# Designing a minibinder against a DUF1285 domain-containing protein

The target is a DUF1285 domain-containing protein from Eubacteriales.

Target sequence: MDHLRAPELFIAQDGRWYADGVLMTKKEIVQLFASHLKKDEHNNYHIHWQNHLYPVEVEDAPFFVQSVIHENGQPTILLYDGRKLPLPEGKIIMKNSIPYTSLFWLCDTKLSRPSYSELCKNLIERDGRYFIKYGDNEWLVEE

Starting binder: QLTKEEIRERAQKREDELFEELKKAEANKSSSGSSSSSEVSIPTLLNYFLLVQKASYFHDSPEEAEEYLEKLQ

Predicted complex (target, then binder):
Amino acid sequence: MDHLRAPELFIAQDGRWYADGVLMTKKEIVQLFASHLKKDEHNNYHIHWQNHLYPVEVEDAPFFVQSVIHENGQPTILLYDGRKLPLPEGKIIMKNSIPYTSLFWLCDTKLSRPSYSELCKNLIERDGRYFIKYGDNEWLVEE
Amino acid sequence: QLTKEEIRERAQKREDELFEELKKAEANKSSSGSSSSSEVSIPTLLNYFLLVQKASYFHDSPEEAEEYLEKLQ
Repeated sequence: MDHLRAPELFIAQDGRWYADGVLMTKKEIVQLFASHLKKDEHNNYHIHWQNHLYPVEVEDAPFFVQSVIHENGQPTILLYDGRKLPLPEGKIIMKNSIPYTSLFWLCDTKLSRPSYSELCKNLIERDGRYFIKYGDNEWLVEE
Repeated sequence: QLTKEEIRERAQKREDELFEELKKAEANKSSSGSSSSSEVSIPTLLNYFLLVQKASYFHDSPEEAEEYLEKLQ
């Protein structure tokens, strides 16, 4: 296979993965790739696989929350890549009115508009600050 | 001489086989801690994926698609 080049991998701002501009439609492949994603010291993303590094260009954030559900009264995020995780502890950071959370790296996870709207059903205001509150757990919404 | 449909079917079969090999390699690495003796090429998997798409949605000639299929194998 001396003549084959690696297709260029790209994660769009809505969490979709592309190979040479073609949408990757098989979620099992996307999930495997996303689970091996690493960020280097220069803020470049790669898939780490069998002693090989495959560059991944990322338009905004590498992870994208499609929806929020509730388990035991707590928010659980569903990522585009199919993984389900508790809403990460810490802040929700607003950048130009776009909400982000941090799973592994700062602001590495973008929330879809429906996902943020769901969280905001539990929005409270306290001393001029906004929090998303579920029982004893709070997430400061920081501008 | 293969039709575009036959090329798509063969490419899809190879893509599925390679992905199953990749899943097996991942499972062996995480469960046993030993390295797999077979290496699964991510570029090869992705090139089969692209060939499936070319045969399904692009207007490349069957001859060009068949030649590419042979290069992948």

All structures and binding outcomes here are computed, and none comes from an experiment.

1. The Q1S/I42P variant is set against the parent, the starting binder, and its predicted binding is far inferior. Q1 makes no steady contact, but I42, in binder helix 2, rests on target F33, W49 and Y54. The variant has no reliable bound structure, plausibly because proline cannot reach as far into this aromatic cluster.

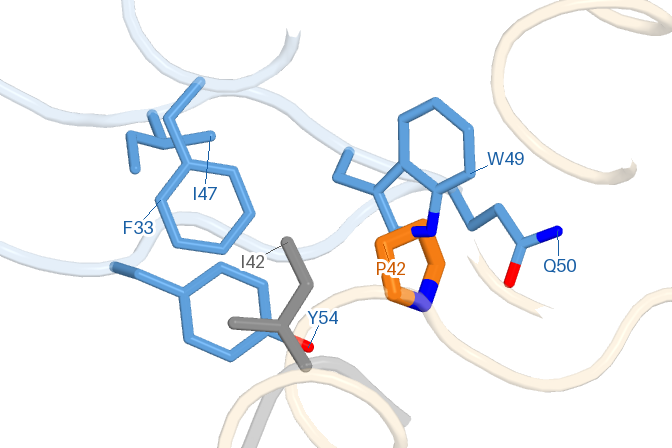
I42P laid onto the parent's pose near target F33, W49 and Y54, with the old side chain gray, the new one orange and target residues blue. These views use one predicted model apiece and draw its polar contacts as dashes; the text counts only contacts that most of the models share.

2. V40A with L46A presumably makes the binder much weaker than the parent. Loop residue V40 hydrogen-bonds through its backbone to target W49 and Q50, while L46 in helix 2 covers target P7, L9, M24 and F33. Alanine can still make backbone bonds but cannot fill a leucine's space, so L46A is the likelier cause.

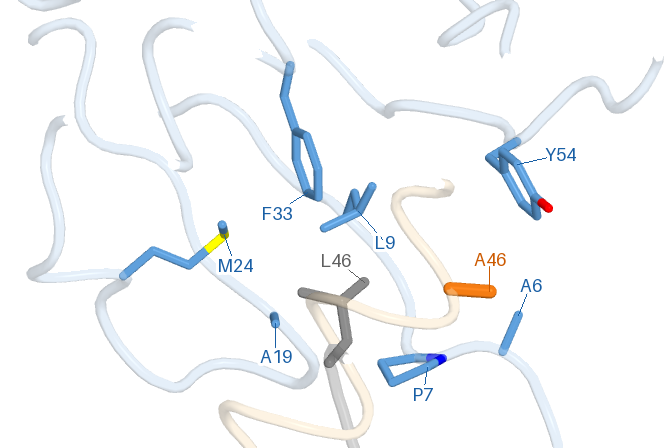
L46A overlaid on the parent's pose, with target P7, L9, M24 and F33.

3. The L22M/I42P/L46A variant, modelled with the target, is seemingly a far weaker binder. L22 in helix 1 lies against target L32 and W49, and methionine keeps its hydrophobic character. The other changes shrink two side chains that share target F33, which may explain why no convincing complex forms.

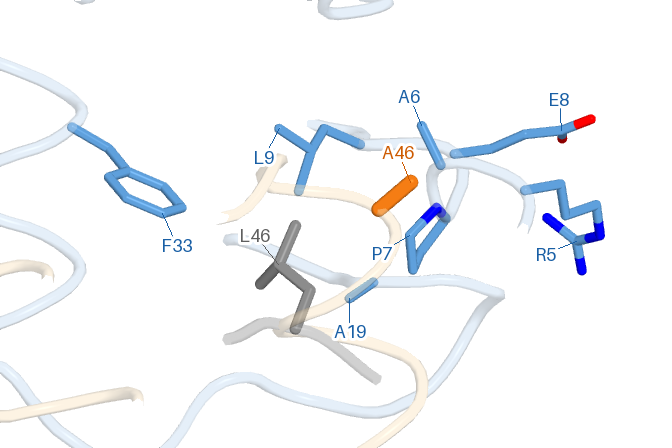
L46A placed on the parent's pose beside target P7, L9 and F33.

4. Introduce S31E and S36G, and what you get is essentially no shift in predicted binding. Neither loop position holds a steady contact before or after, so added charge and flexibility seem to matter little here. The parent stays.

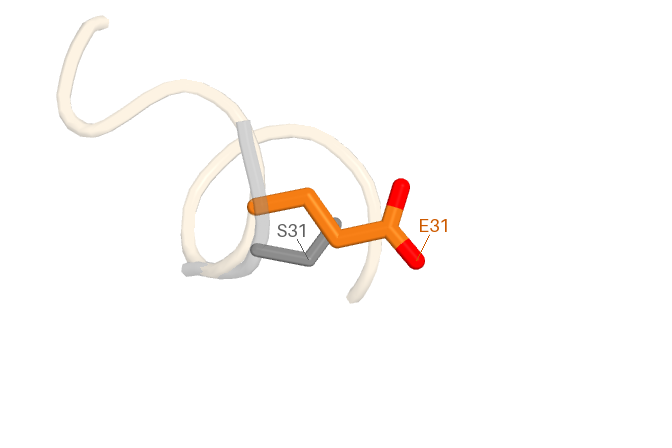
S31E, with no target residue close enough to draw.

5. In silico, S32V, E70R and K71R together should raise affinity, and this variant becomes the parent. Positions 32 and 70 make no lasting contact in either form. In helix 3, K71 grazes target L4, whereas R71 grazes both L4 and D2. Extra positive charge near that aspartate may help, but the contacts are faint and no single change can be credited.

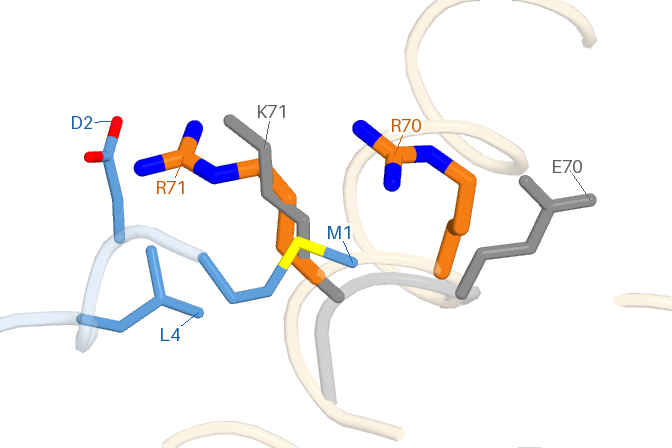
K71R and E70R with target M1, D2 and L4.

6. The E39A/I42P/Q53H variant is compared with the new parent, and its computed binding is far poorer. In the parent, loop residue E39 brushes target Q50, and Q53 in helix 2 leans on target V22. Either could matter, but losing the isoleucine from the aromatic cluster is again the main suspect.

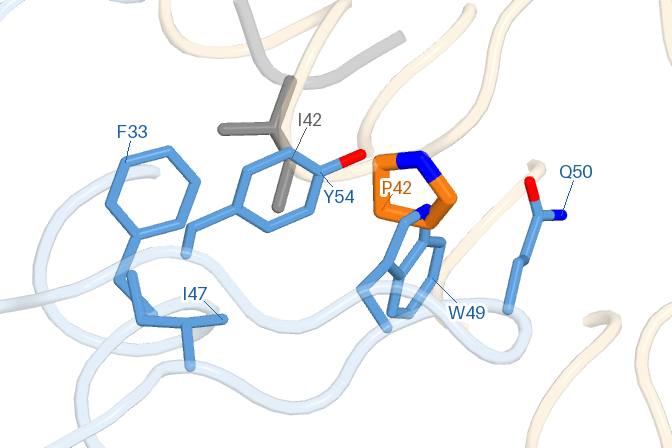
I42P superimposed on the parent's pose among target F33, I47, W49 and Y54.

7. E15F, V40A and I42V are expected to leave the binder far below the parent. E15 in helix 1 only skims target K26 and I29, while positions 40 and 42 both engage target W49. Valine is just one carbon shorter than isoleucine, so the fit at 42 may be exacting, although the other changes could equally account for the uncertain complex.

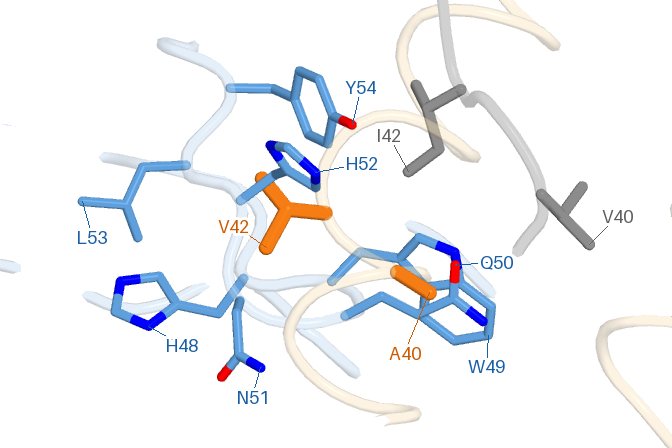
I42V and V40A on the parent's pose, near target W49, Q50 and Y54.

8. Modelled with the target, the D16K/I42P variant appears to bind far more weakly. D16 in helix 1 forms a salt bridge with target K26, and lysine would put like charges together. Since I42P also disturbs the aromatic packing, the cost of reversing the charge cannot be separated out.

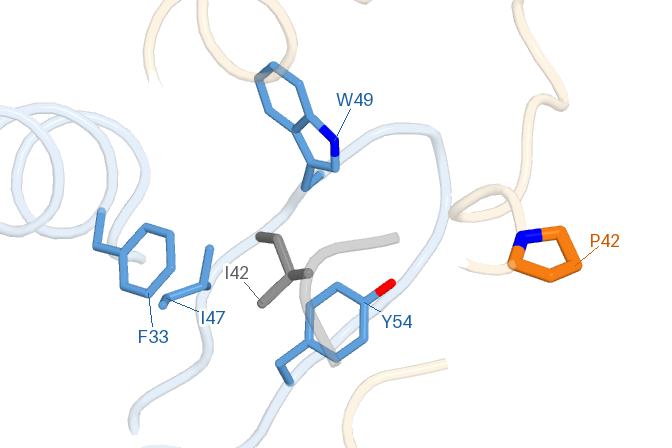
I42P set on the parent's pose against target F33, I47, W49 and Y54.

9. Introduce E39R and R71G, and predicted binding declines. Position 39 loses its light touch on target Q50, and glycine at 71 no longer reaches target D2 or L4. Binder L45 gains packing on target I29, but V40 loses its backbone bonds to target W49 and Q50. Changing its neighbor may have displaced that loop.

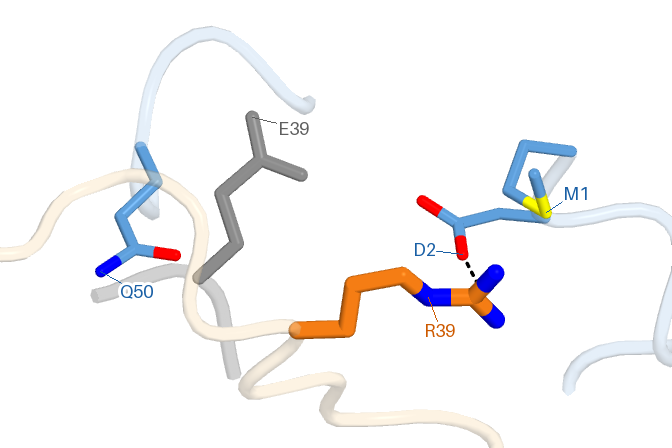
E39R with target M1, D2 and Q50.

10. In silico, V40I, L50D and R71H should sharply lower affinity. L50 in helix 2 sits on target P7, A19, D20 and V22. Aspartate would bring a negative charge onto a mostly nonpolar patch, beside another aspartate. That is a reasonable explanation, though the loop and helix 3 changes may contribute.

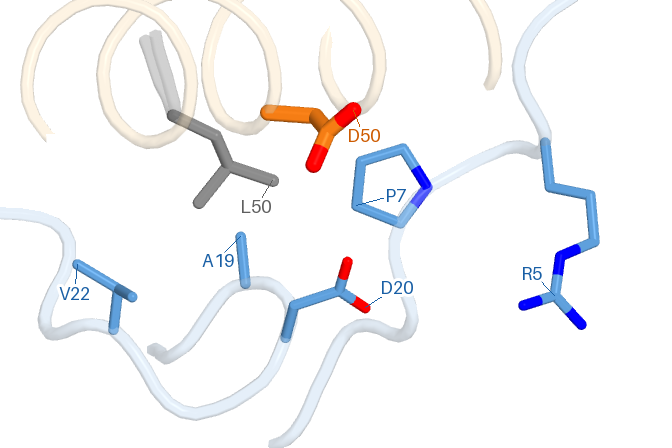
L50D laid over the parent's pose, with target P7, A19, D20 and V22.

11. The V40E/R71Y/L72Y variant is set against the parent, and its predicted binding is much worse. L72 in helix 3 packs against target L4, and two tyrosines may crowd that spot, while glutamate adds charge to the loop that holds target W49 and Q50. Without a trustworthy bound structure, neither idea can be confirmed.

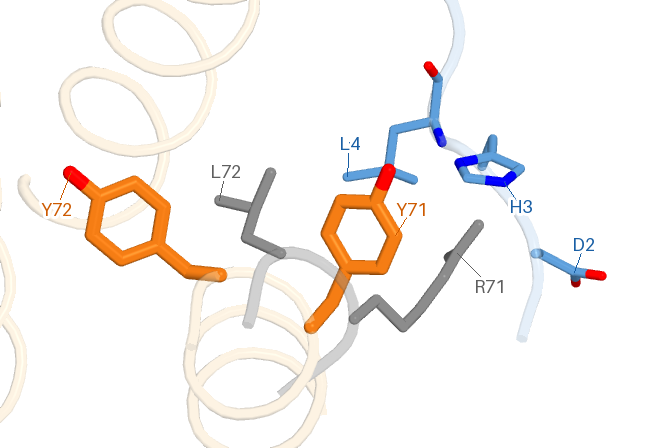
R71Y and L72Y on the parent's pose, beside target D2, H3 and L4.

12. L22V with Y68M presumably puts the binder on par with the parent, which is retained. V22 still meets target L32 and W49, suggesting that this site accepts a smaller hydrophobic group. M68 gives up the tyrosine's contact with target L4, and binder E26 stops packing on target H36, with little apparent net cost.

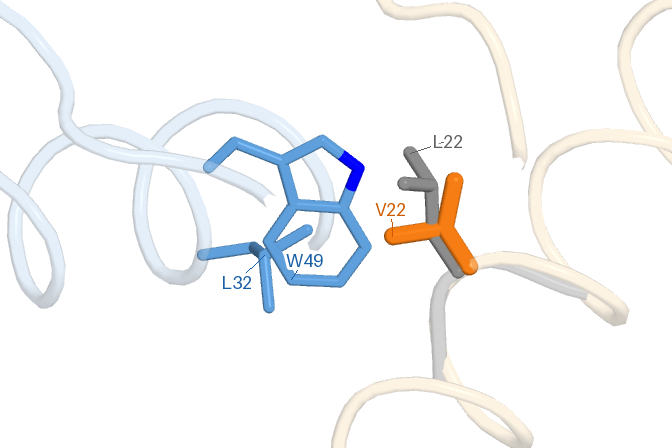
L22V with target L32 and W49.

13. The E39S/I42P variant is, in the model, a much weaker binder. Serine replaces a glutamate that only brushes target Q50, whereas proline replaces a side chain touching three target aromatics. I42P never appears alone, but its poor showing with such different partners implicates it strongly.

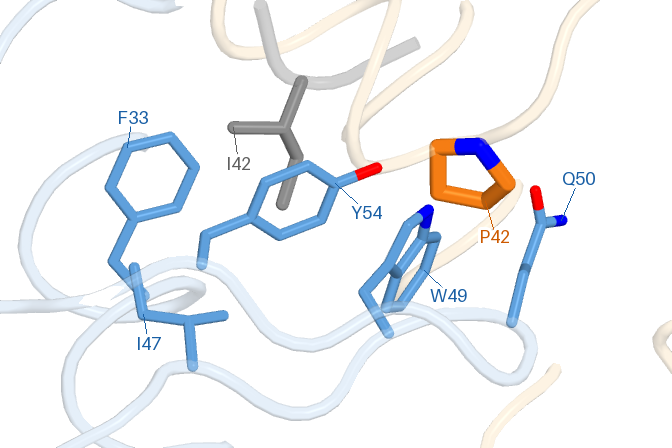
I42P overlaid on the parent's pose near target F33, W49, Q50 and Y54.

14. Introduce E26R and F49L, and you get a steep fall in predicted binding. E26 in helix 1 lies against target L32, H36 and W49, and F49 in helix 2 spans target A19, V22 and M24. Arginine may fit poorly beside the histidine, or leucine may cover too little of the phenylalanine's patch.

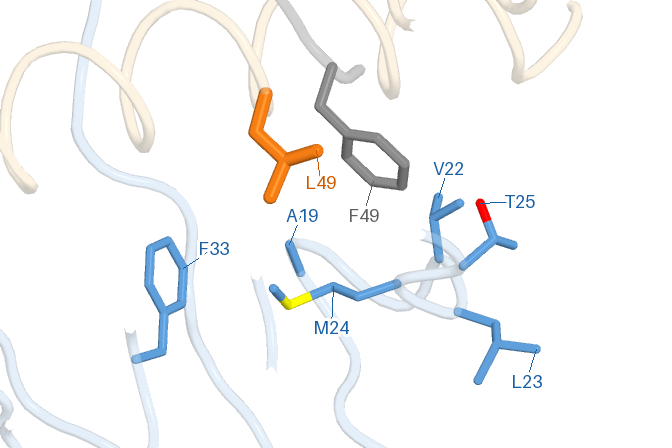
F49L with target A19, V22 and M24.

15. In silico, E15Q and R71E should lower affinity. Q15 now packs on target I29, but E71 loses touch with target D2 and L4, perhaps because the aspartate repels it. Binder A25 also slips off target W49, and V40 loses its backbone bond to target Q50.

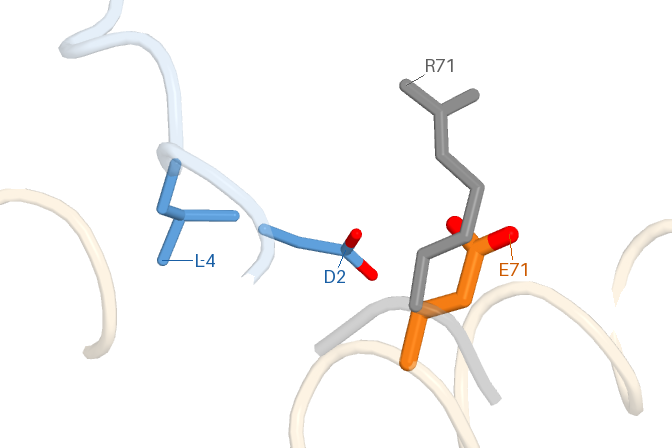
R71E with target D2 and L4.

16. The L22M/N47H variant is compared with the parent, and its predicted binding is superior, so both changes are kept. M22 retains the packing on target L32 and W49. In helix 2, H47 meets target L4 and P7 and hydrogen-bonds to the backbone of target R5, just as asparagine does. Binder I42 gains contact with target I47, hinting at a snugger fit that cannot be assigned to either change.

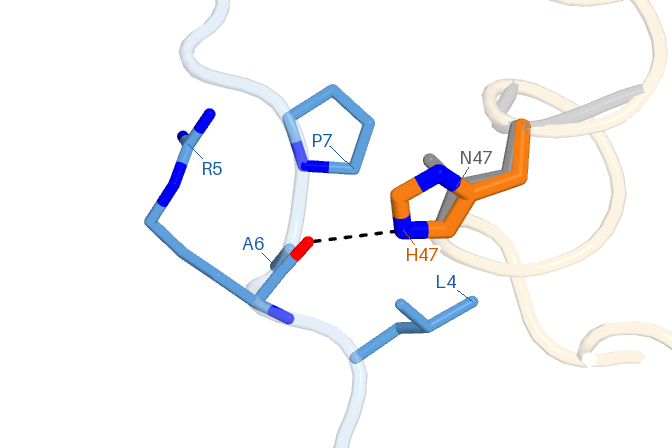
N47H with target L4, R5, A6 and P7.

This last variant is the best overall. It carries L22M, S32V, N47H, E70R and K71R, has a confidently modelled interface, and is predicted to bind better than the starting design.

Final binder: QLTKEEIRERAQKREDELFEEMKKAEANKSSVGSSSSSEVSIPTLLHYFLLVQKASYFHDSPEEAEEYLRRLQ

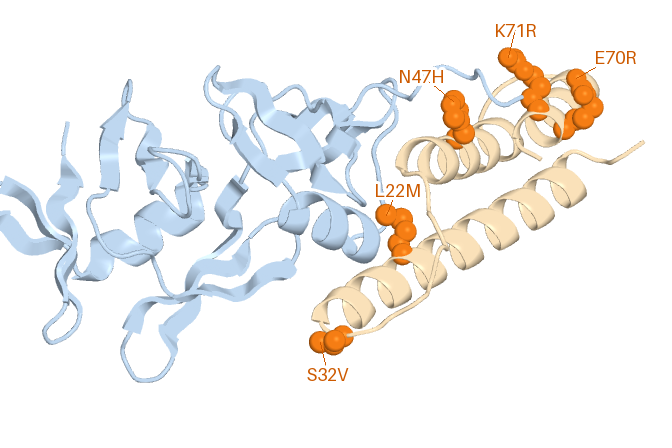
The final complex, with the target pale blue, the binder pale orange and side chains that differ from the start as orange spheres.

The predictions favor a hydrophobic face on binder helix 2: isoleucine at 42 against target F33, I47, W49 and Y54, leucines at 46 and 50 around target P7, and phenylalanine at 49 over target A19, V22 and M24. Helix 1 extends this packing with F19 and a nonpolar residue at 22, both on target L32, while Y68, R71 and L72 in helix 3 meet target L4.

Around this core, the favored design keeps polar partners: D16 for target K26, E26 for target H36, E39 for target H52, the V40 backbone for target W49 and Q50, and a hydrogen-bonding side chain at 47 for the target R5 backbone. The predictions argue against proline at 42, smaller or charged residues in the helix 2 core, disturbing the loop at 39 and 40, and losing the positive charge at 71. Loop positions 31 and 36 seem tolerant. Because every variant combines changes, each preference for a single position remains an inference.